# Designing a Binder Against a DUF4336 Domain-Containing Protein, Change by Change

The target is a bacterial DUF4336 domain-containing protein, and the sequence shown may be only one domain of it. The binder is a 77-residue minibinder. All structures and outcomes here are computed, not measured: a structure prediction model expects these effects, and real binding may differ.

Target sequence: MCFRGSSVMEEVVFLHRPSRTLILADLIENFDPGKVHWRLRWLLRLAGVVAPHGQAPLDYRFTFRGGKDQARASFQRMLQWQPERIVLAHGNWIDHDGTQALKRAFRWLG

Starting binder sequence: QRVRVRISRRFREAARDLRRVPPDHDENNARLFELAEEEPGAVHVDEDSPMSREQAVIAAAAAIADGNDDGEVEFEQ

Predicted structure:
């Protein structure tokens, strides 16, 4: 499915049904705070992309401000997949309770 | 619609070996991306696939982490 609502880019997301794994690229970034210098850690926390509460980075979230209804619809479609796991291009993967983690990661959609 | 990803034996073995250490997903992904660049056929998707090659590498790694030993994996769009 295509995650809609951004004015600058659309991400296509996928499910590995046997493992119930949701495959994302940038819609969630979830960096390990223990692997970065404390100054960078502050910047990543400001962007909202620090594990275990990662989400789309702040600048990406801003691109959705005119299309949040489409983003909420895309989010609900992902929730219908009921993922157990979420794999990411950046940071720590989510190895269990993926549906609850998905709800947390998209809290910025209100 | 389903998307097929073909995975070489070398890539599957490398991804399984990374599973044997405490997972460092950023480092593991970087190593797997390097392998895919060295071997163009390591992870393959059809030309008309909506899945990018980068996404295919991540998707393959996820399936292998779940215990997949097959050379071909399908994903739902």
């Amino acid at each position: 499915m295509c995650f809609r609502g951004s004015s600058v880019m659309e991400e296509v997301v996928f499910l590995h049904r046997p493992s119930r794994t949701l495959i994302l690229a940038d819609l969630i970034e979830n960096f390990d705070p223990g692997k970065v210098h404390w100054r960078l850690r502050w910047l990543l926390r400001l962007a909202g992309v620090v594990a275990p509460h990662g989400q789309a980075p702040l600048d990406y979230r801003f691109t959705f401000r005119g299309g949040k209804d489409q983003a909420r619809a895309s989010f609900q479609r992902m929730l219908q997949w009921q993922p157990e796991r979420i794999v990411l291009a950046h940071g720590n993967w989510i190895d269990h309770d993926g549906t609850q983690a998905l709800k947390r990661a998209f809290r910025w959609l209100g | 619609q389903r998307v097929r990803v073909r995975i070489s034996r070398r890539f599957r073995e490398a991804a399984r070996d990374l599973r044997r250490v405490p997972p460092d997903h950023d480092e593991n992904n970087a190593r797997l991306f390097e392998l895919a660049e060295e071997e163009p056929g390591a992870v393959h998707v059809d030309e008309d696939s909506p899945m990018s090659r980068e996404q295919a590498v991540i998707a393959a790694a996820a399936a292998i982490a779940d215990g997949n030993d097959d050379g071909e994996v399908e994903f739902e769009q």

The modelled site on the target has three parts. One is a strand region with F14, L15, H16 and I23, largely hydrophobic. Another is the loop from A89 to D95, which includes the aromatic W93. Around these sit the positive residues R17, K35 and R85.

The starting binder meets F14 with V3, P50, M51, Q55 and Q77. Its F75 and E76 lie along L15 to R17, its third helix covers I23 and V87, and its second helix faces the 89–95 loop. This binder is the first template. Each variant is compared with the current template and replaces it only if it is predicted to be better.

## The last strand and the loop facing F14

What happens if F75, in the binder's second strand, becomes the smaller, non-aromatic leucine (F75L)?

Result: F75L is predicted to leave the stability of the complex about unchanged, and the template stays. F75 packs on target L15, H16 and I23; L75 keeps L15 and H16. Binder Q55 now reaches I23, while D66 loses S19. Leucine is still hydrophobic, which may be why the swap is tolerated.

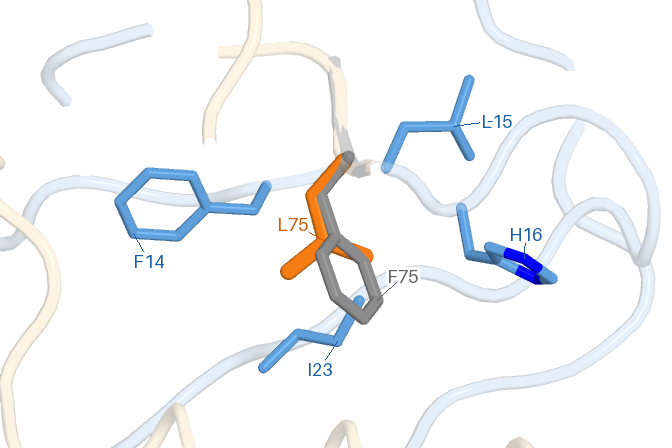
Close-up of F75L with target residues F14, L15, H16 and I23; the old side chain is gray, the new one orange and the target blue. The close-ups each come from a single predicted structure, whose polar contacts are dashed; some don't hold up in repeat predictions, and the text doesn't count them.

M51 sits in a binder loop. How does the complex respond to histidine there (M51H)?

Result: M51H is predicted to destabilize the complex strongly, so the template is kept. M51 packs on target F14, whereas the model cannot place H51 with confidence. A likely reason is that histidine, being more polar, is a poorer partner for F14.

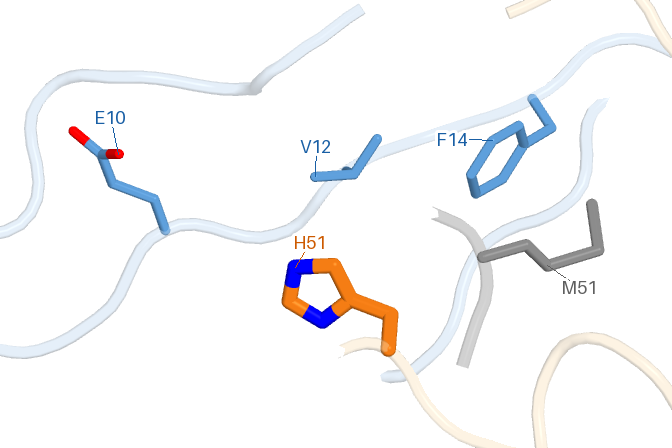
Close-up of M51H, laid onto the earlier design's pose, with target residues E10, V12 and F14.

Next, two neighbours near the binder's end both become lysine (E76K/Q77K). Does added positive charge suit this edge?

Result: E76K/Q77K is predicted to destabilize the complex, and the template does not change. E76 shares a backbone-backbone H-bond with target L15 and a salt bridge with R17, and Q77 packs on V12 and F14. Neither lysine has a confidently predicted position. Placing positive charge near R17 probably hurts, though the two changes are not separated.

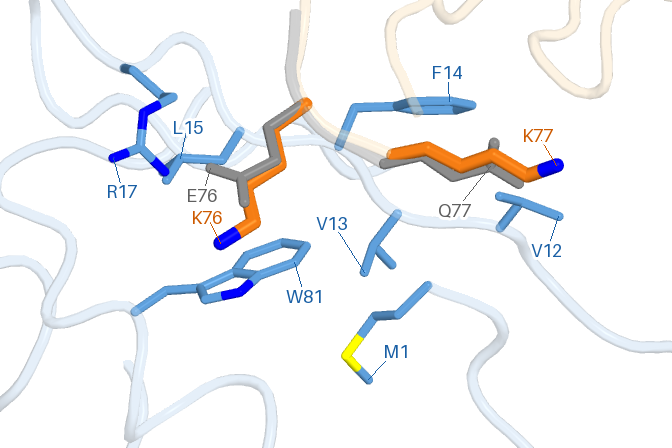
Close-up of E76K/Q77K with target residues M1, V12, V13, F14, L15, R17 and W81.

Could glutamine, longer than histidine but also polar, serve at position 51, with E74 in the second strand changed to threonine (M51Q/E74T)?

Result: A large destabilization of the complex is predicted for M51Q/E74T, and the template remains. M51 again gives up its packing on target F14, and E74 had only a slight contact with H16. Neither new side chain is placed confidently. Losing a hydrophobic residue beside F14 is the likelier cause, in line with M51H, but E74T may contribute.

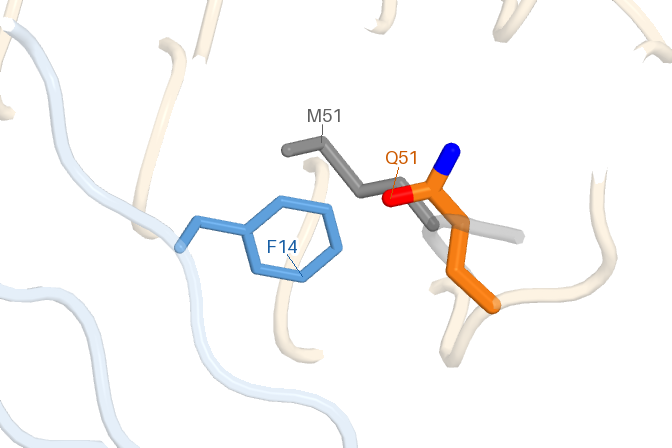
Close-up of M51Q with target residue F14.

## Around K35, the 89–95 loop and the arginines

D24 lies in the loop before helix 2, and A63 in helix 3. What if D24 loses its charge and A63 its small side chain (D24N/A63G)?

Result: D24N/A63G is predicted to leave stability about the same, so the template stands. D24 forms a salt bridge with target K35; N24 still packs on K35 without one. A63 only grazes H16, and G63 has no steady contact. Binder I64 gains H16 and T21, while A59 loses I23 and D26 loses G91. These gains and losses may roughly cancel.

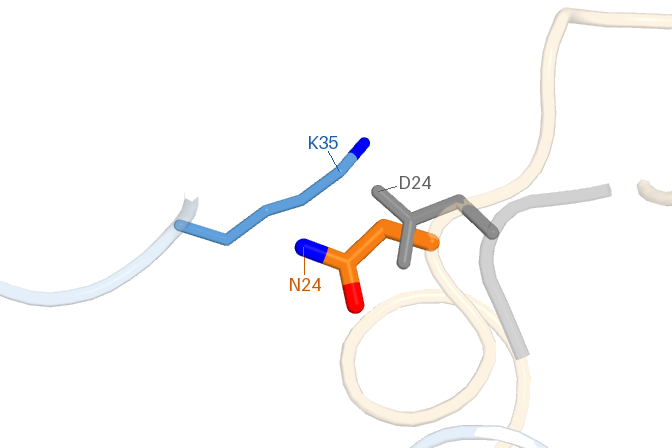
Close-up of D24N with target residue K35.

Q55 is in helix 3. Does it matter if it turns negative while F75 becomes leucine again (Q55E/F75L)?

Result: Little change in stability is predicted for Q55E/F75L, and the template is unaltered. Q55 has an H-bond to the backbone of target V12 and packs on F14. E55 keeps F14 and adds A25, but loses that H-bond and sits near the like-charged E11. L75 retains H16 and I23. The preserved hydrophobic contacts may offset the poorer polar ones.

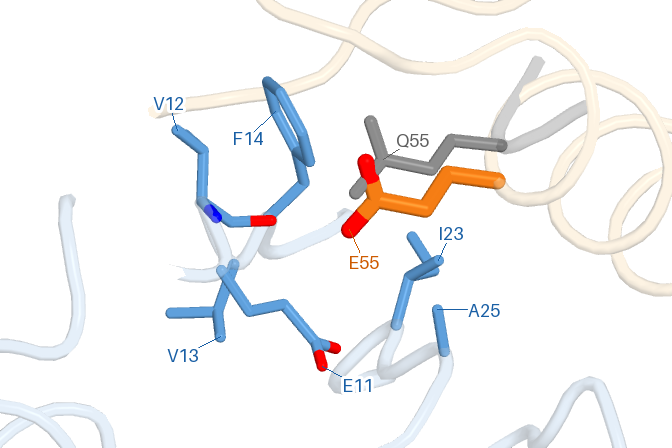
Close-up of Q55E with target residues E11, V12, V13, F14, I23 and A25.

In helix 2, H25 can become a larger aromatic residue, while Q77 at the end of the chain becomes hydrophobic (H25Y/Q77M). What follows?

Result: H25Y/Q77M is predicted to stabilize the complex and becomes the new template. Y25 keeps the packing of H25 on target N92 and W93 and adds an H-bond to D95. M77 still packs on F14 but no longer on V12. Tyrosine pairs an aromatic ring with a polar group, which may suit this loop, but the share of each change is unknown.

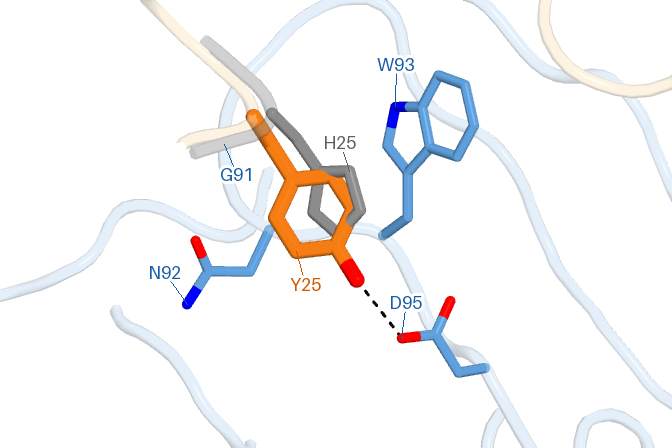
Close-up of H25Y with target residues G91, N92, W93 and D95.

What if D26 in helix 2 is cut back to alanine while A62 in helix 3 grows into tyrosine (D26A/A62Y)?

Result: D26A/A62Y is predicted to destabilize the complex strongly, leaving the template in place. D26 has an H-bond to the backbone of target G91, and A26 has no steady contact. Y62 keeps V87 and adds T21, W93 and an H-bond to R85. Those extra contacts do not explain the outcome; the lost polar contact at D26 may, but the bulk of Y62 is also a candidate.

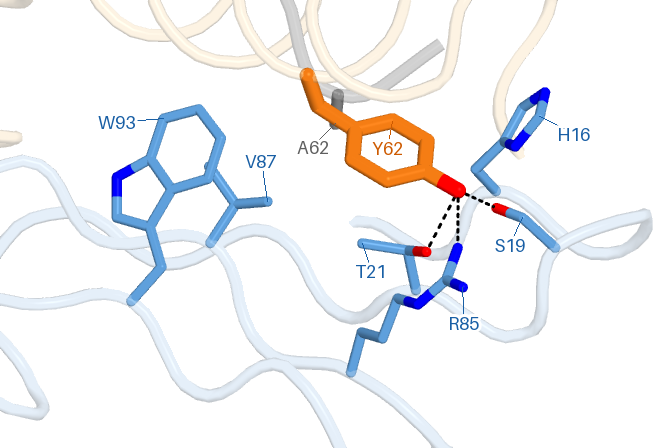
Close-up of A62Y with target residues H16, S19, T21, R85, V87 and W93.

D66 lies in a loop and E76 in the second strand. Can one acid be lengthened while the other is neutralized (D66E/E76Q)?

Result: D66E/E76Q is predicted to be about as stable as the template, which does not change. E66 keeps target S19 and forms a salt bridge with R85. Q76 loses the salt bridge with R17, keeps the backbone-backbone H-bond with L15 and packs on W81. One salt bridge gained may make up for the one lost.

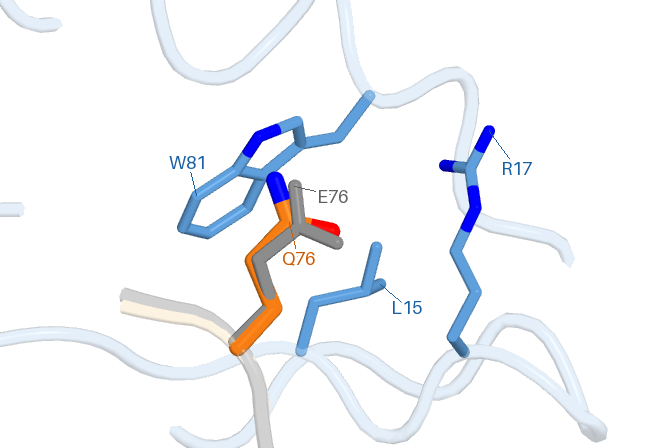
Close-up of E76Q with target residues L15, R17 and W81.

## The third helix and its neighbours

A59 and A63 are both small residues in helix 3. What if the first grows and the second shrinks (A59L/A63G)?

Result: The prediction for A59L/A63G is a strongly destabilized complex, and the template holds. A59 packs on target I23, yet the larger L59 has no steady contact. G63 loses only a slight touch on H16. Binder A61 and A62 gain W93, without rescuing the variant. Leucine may be too big here; A63G also appeared in D24N/A63G, where little changed.

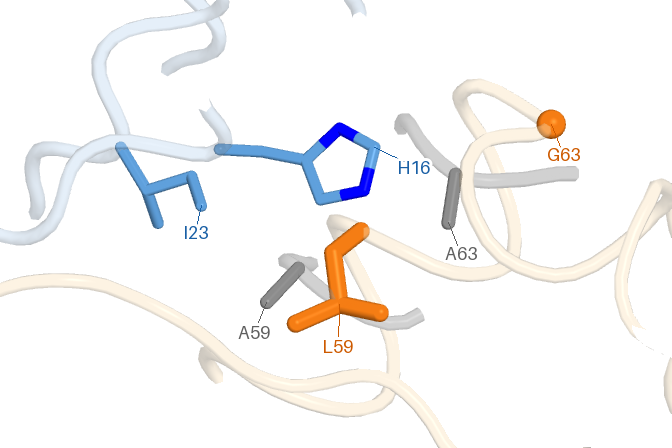
Close-up of A59L/A63G with target residues H16 and I23.

Does position 25 still work with a polar but non-aromatic glutamine, combined with leucine at 75 (Y25Q/F75L)?

Result: Y25Q/F75L is predicted to destabilize the complex, so the template is retained. Q25 still packs on target N92 and W93 and adds G91, but the H-bond to D95 is gone. L75 keeps H16 and I23 and loses L15. Since F75L made little difference in earlier variants, the loss of the tyrosine is the likelier cause, though not a proven one.

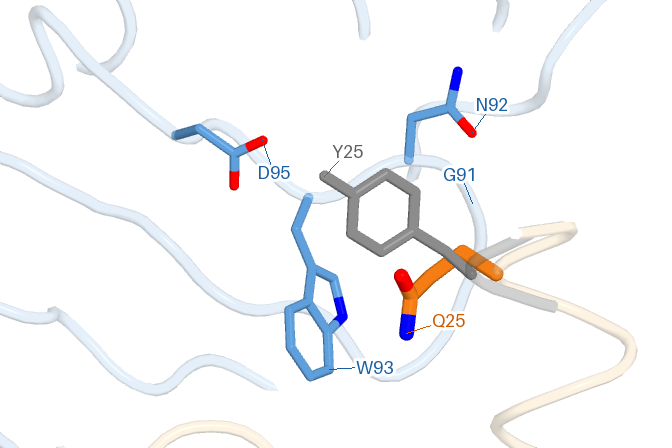
Close-up of Y25Q with target residues G91, N92, W93 and D95.

How does the complex fare when D24 loses its charge and A59 becomes leucine (D24N/A59L)?

Result: D24N/A59L is predicted to destabilize the complex by a large margin, and the template stays as it is. The salt bridge from D24 to target K35 and the packing of A59 on I23 both disappear, and neither new residue has a confident position. Leucine's size at 59 is a plausible cause, because A59L/A63G fared similarly, but the lost charge at 24 may add to it.

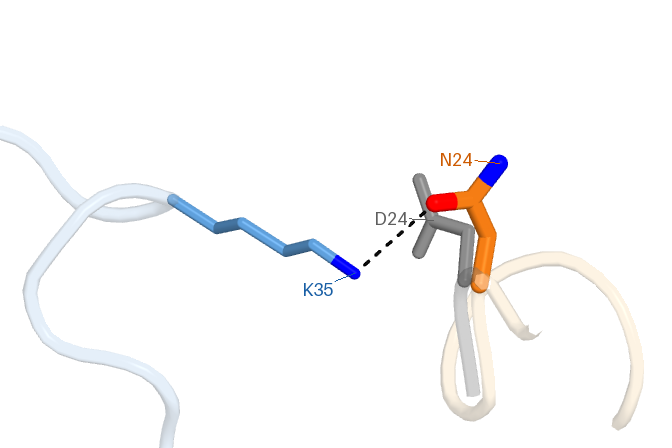
Close-up of D24N with target residue K35.

## Helix 2 and what surrounds it

N29 sits in helix 2 beside the target loop. What does a long, positive arginine do there (N29R)?

Result: N29R is predicted to stabilize the complex and is the new template. In the previous template N29 only skims target L88, A89 and W93. R29 has H-bonds to the backbone of L88, A89 and G91 and packs on A89 and H90. Binder D26 also gains a salt bridge with K35, while Q55 loses F14. Arginine's length and polarity probably help it reach the loop's backbone.

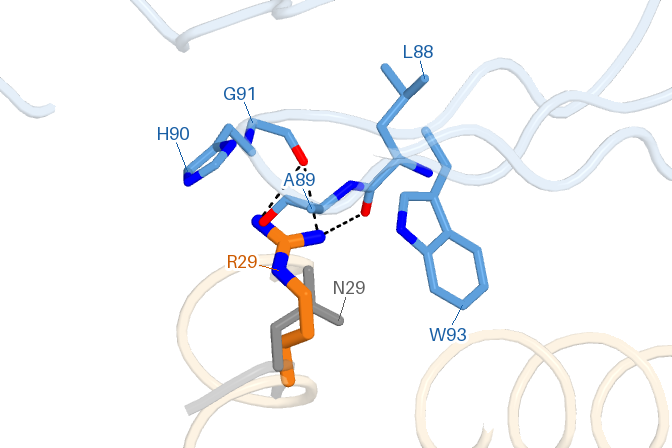
Close-up of N29R with target residues L88, A89, H90, G91 and W93.

Two further helix 2 positions, neither in steady contact with the target, now change together (N28Q/A30R). Can they matter?

Result: N28Q/A30R is predicted to stabilize the complex, and it takes over as the template. Q28 makes only a faint contact with target W93, and R30 makes no steady one. The contacts do not explain the gain, nor show which change brings it.

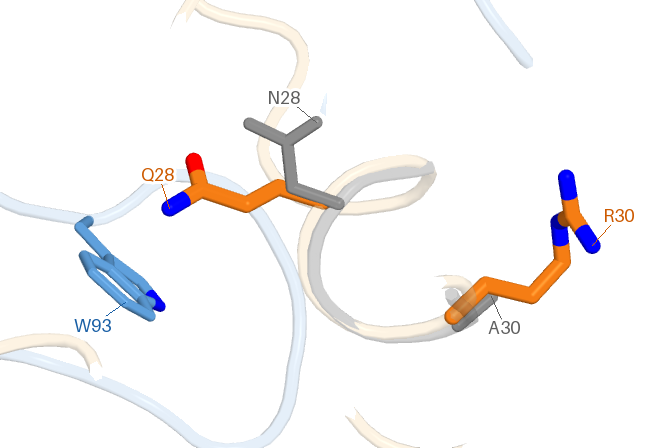
Close-up of N28Q/A30R with target residue W93.

F33 in helix 2 does not touch the target, while A63 in helix 3 does. What if they become leucine and valine (F33L/A63V)?

Result: A more stable complex is predicted for F33L/A63V, which becomes the template. V63 keeps target H16 and adds T21; L33 still makes no steady contact. Binder P50 gains V12 and Q55 regains F14 and adds I23, while I58 loses V87 and A89. Valine's larger hydrophobic side chain may help, but F33L cannot be ruled out as a contributor.

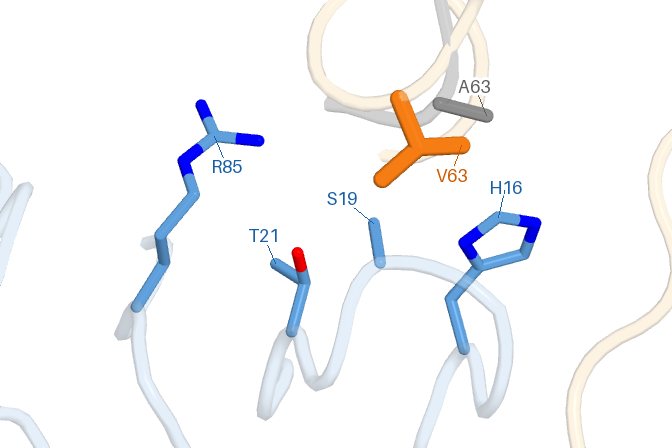
Close-up of A63V with target residues H16, S19, T21 and R85.

What if R29 is trimmed to alanine and M77 returns to glutamine (R29A/M77Q)?

Result: R29A/M77Q is predicted to destabilize the complex strongly, and the template is kept. A29 loses every steady contact that R29 made with target L88 to G91. Q77 packs on V12 and F14 and shares a backbone-backbone H-bond with M1, and binder D66 gains a salt bridge with R85. The missing arginine is the likelier cause, though M77Q may contribute.

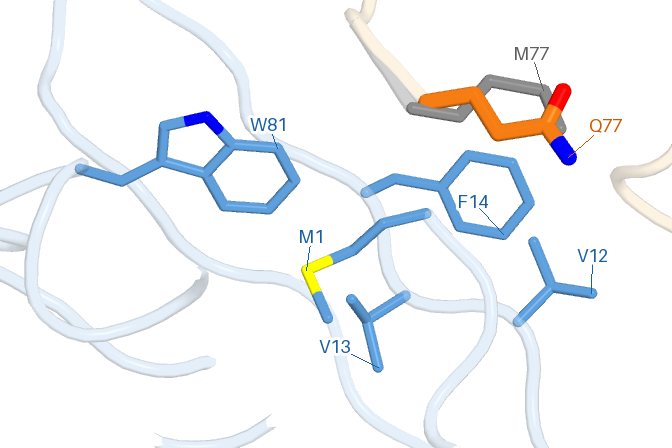
Close-up of M77Q with target residues M1, V12, V13, F14 and W81.

Negative charge now enters both helices (Y25E/V63E). Does the site accept it?

Result: Y25E/V63E is predicted to destabilize the complex strongly, so the template stands. Y25 packs on target N92, W93 and D95 and has an H-bond to D95. E25 keeps W93, with an H-bond to its backbone, but lies near the like-charged D95. E63 keeps H16 and has H-bonds to H16, S19 and T21. Repulsion at D95 may outweigh the new polar contacts, though the two changes are not separated.

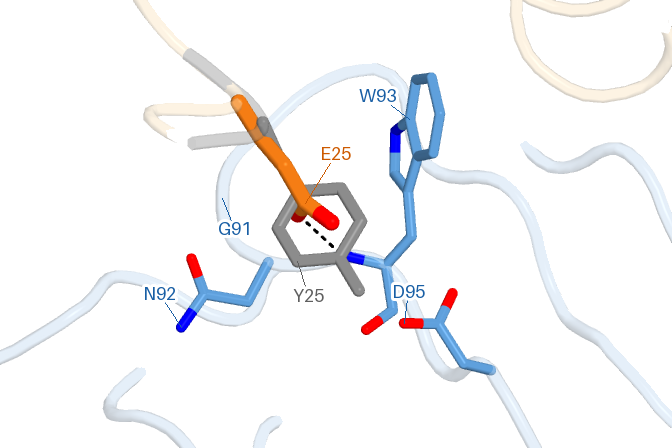
Close-up of Y25E with target residues G91, N92, W93 and D95.

Finally, is a purely hydrophobic residue enough at position 25 (Y25L)?

Result: Y25L is predicted to destabilize the complex, and the template remains. L25 packs only on target W93, losing N92 and D95 along with the H-bond. Elsewhere, binder D24 loses its salt bridge with K35, and R29 loses its H-bonds to the backbone of L88 and A89. Leucine has neither the ring nor the polar group of tyrosine, which probably explains at least part of the loss.

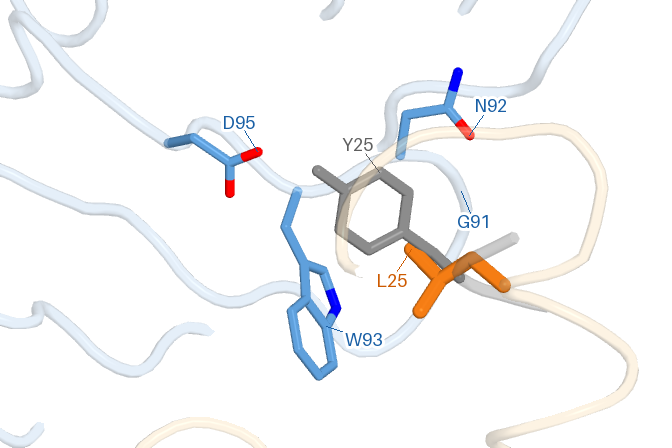
Close-up of Y25L with target residues G91, N92, W93 and D95.

## The final design and what this target wants

The best design is the template set by F33L/A63V. It differs from the start by H25Y, N28Q, N29R, A30R, F33L, A63V and Q77M, and is predicted to be far more stable in complex with the target than the starting binder.

Final binder sequence: QRVRVRISRRFREAARDLRRVPPDYDEQRRRLLELAEEEPGAVHVDEDSPMSREQAVIAAAAVIADGNDDGEVEFEM

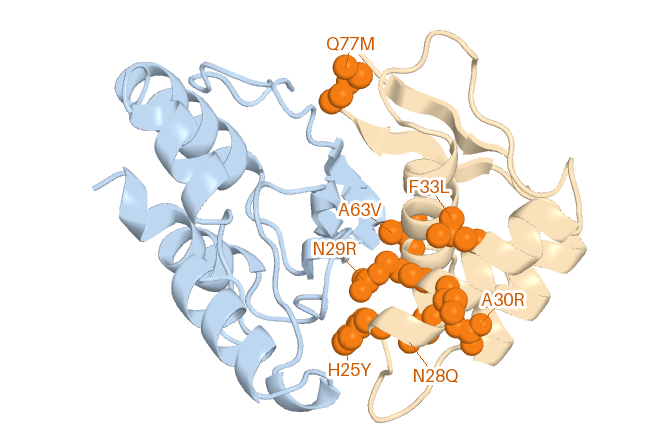
The whole final complex, with the target pale blue, the binder pale orange and the side chains that differ from the start shown as orange spheres.

The predictions favor an aromatic residue with a polar group at position 25, facing N92, W93 and D95. Leucine alone is worse, and glutamine and glutamate are worse in combinations. At position 29 they favor arginine, which reaches the backbone of the 88–91 stretch; its gain was seen on its own.

Against F14, they favor a hydrophobic residue at 51, where histidine alone and glutamine in a pair both do badly. Position 75 accepts phenylalanine or leucine. At 77, methionine is part of a gain, but its own effect is unclear.

In helix 3, alanine looks best at 59, since both variants with leucine there fail, though each carried a second change. Valine at 63 belongs to a predicted gain, and glutamate there to a large loss.

Acidic residues at 24, 26 and 76 match K35 and R17, but their individual value is unsettled: D24N and E76Q each appear in a variant that changes little. Lysines at 76 and 77 together are best avoided, as is negative charge near D95. More contacts do not guarantee a better prediction, as D26A/A62Y shows, and whether any of these designs truly binds remains unknown.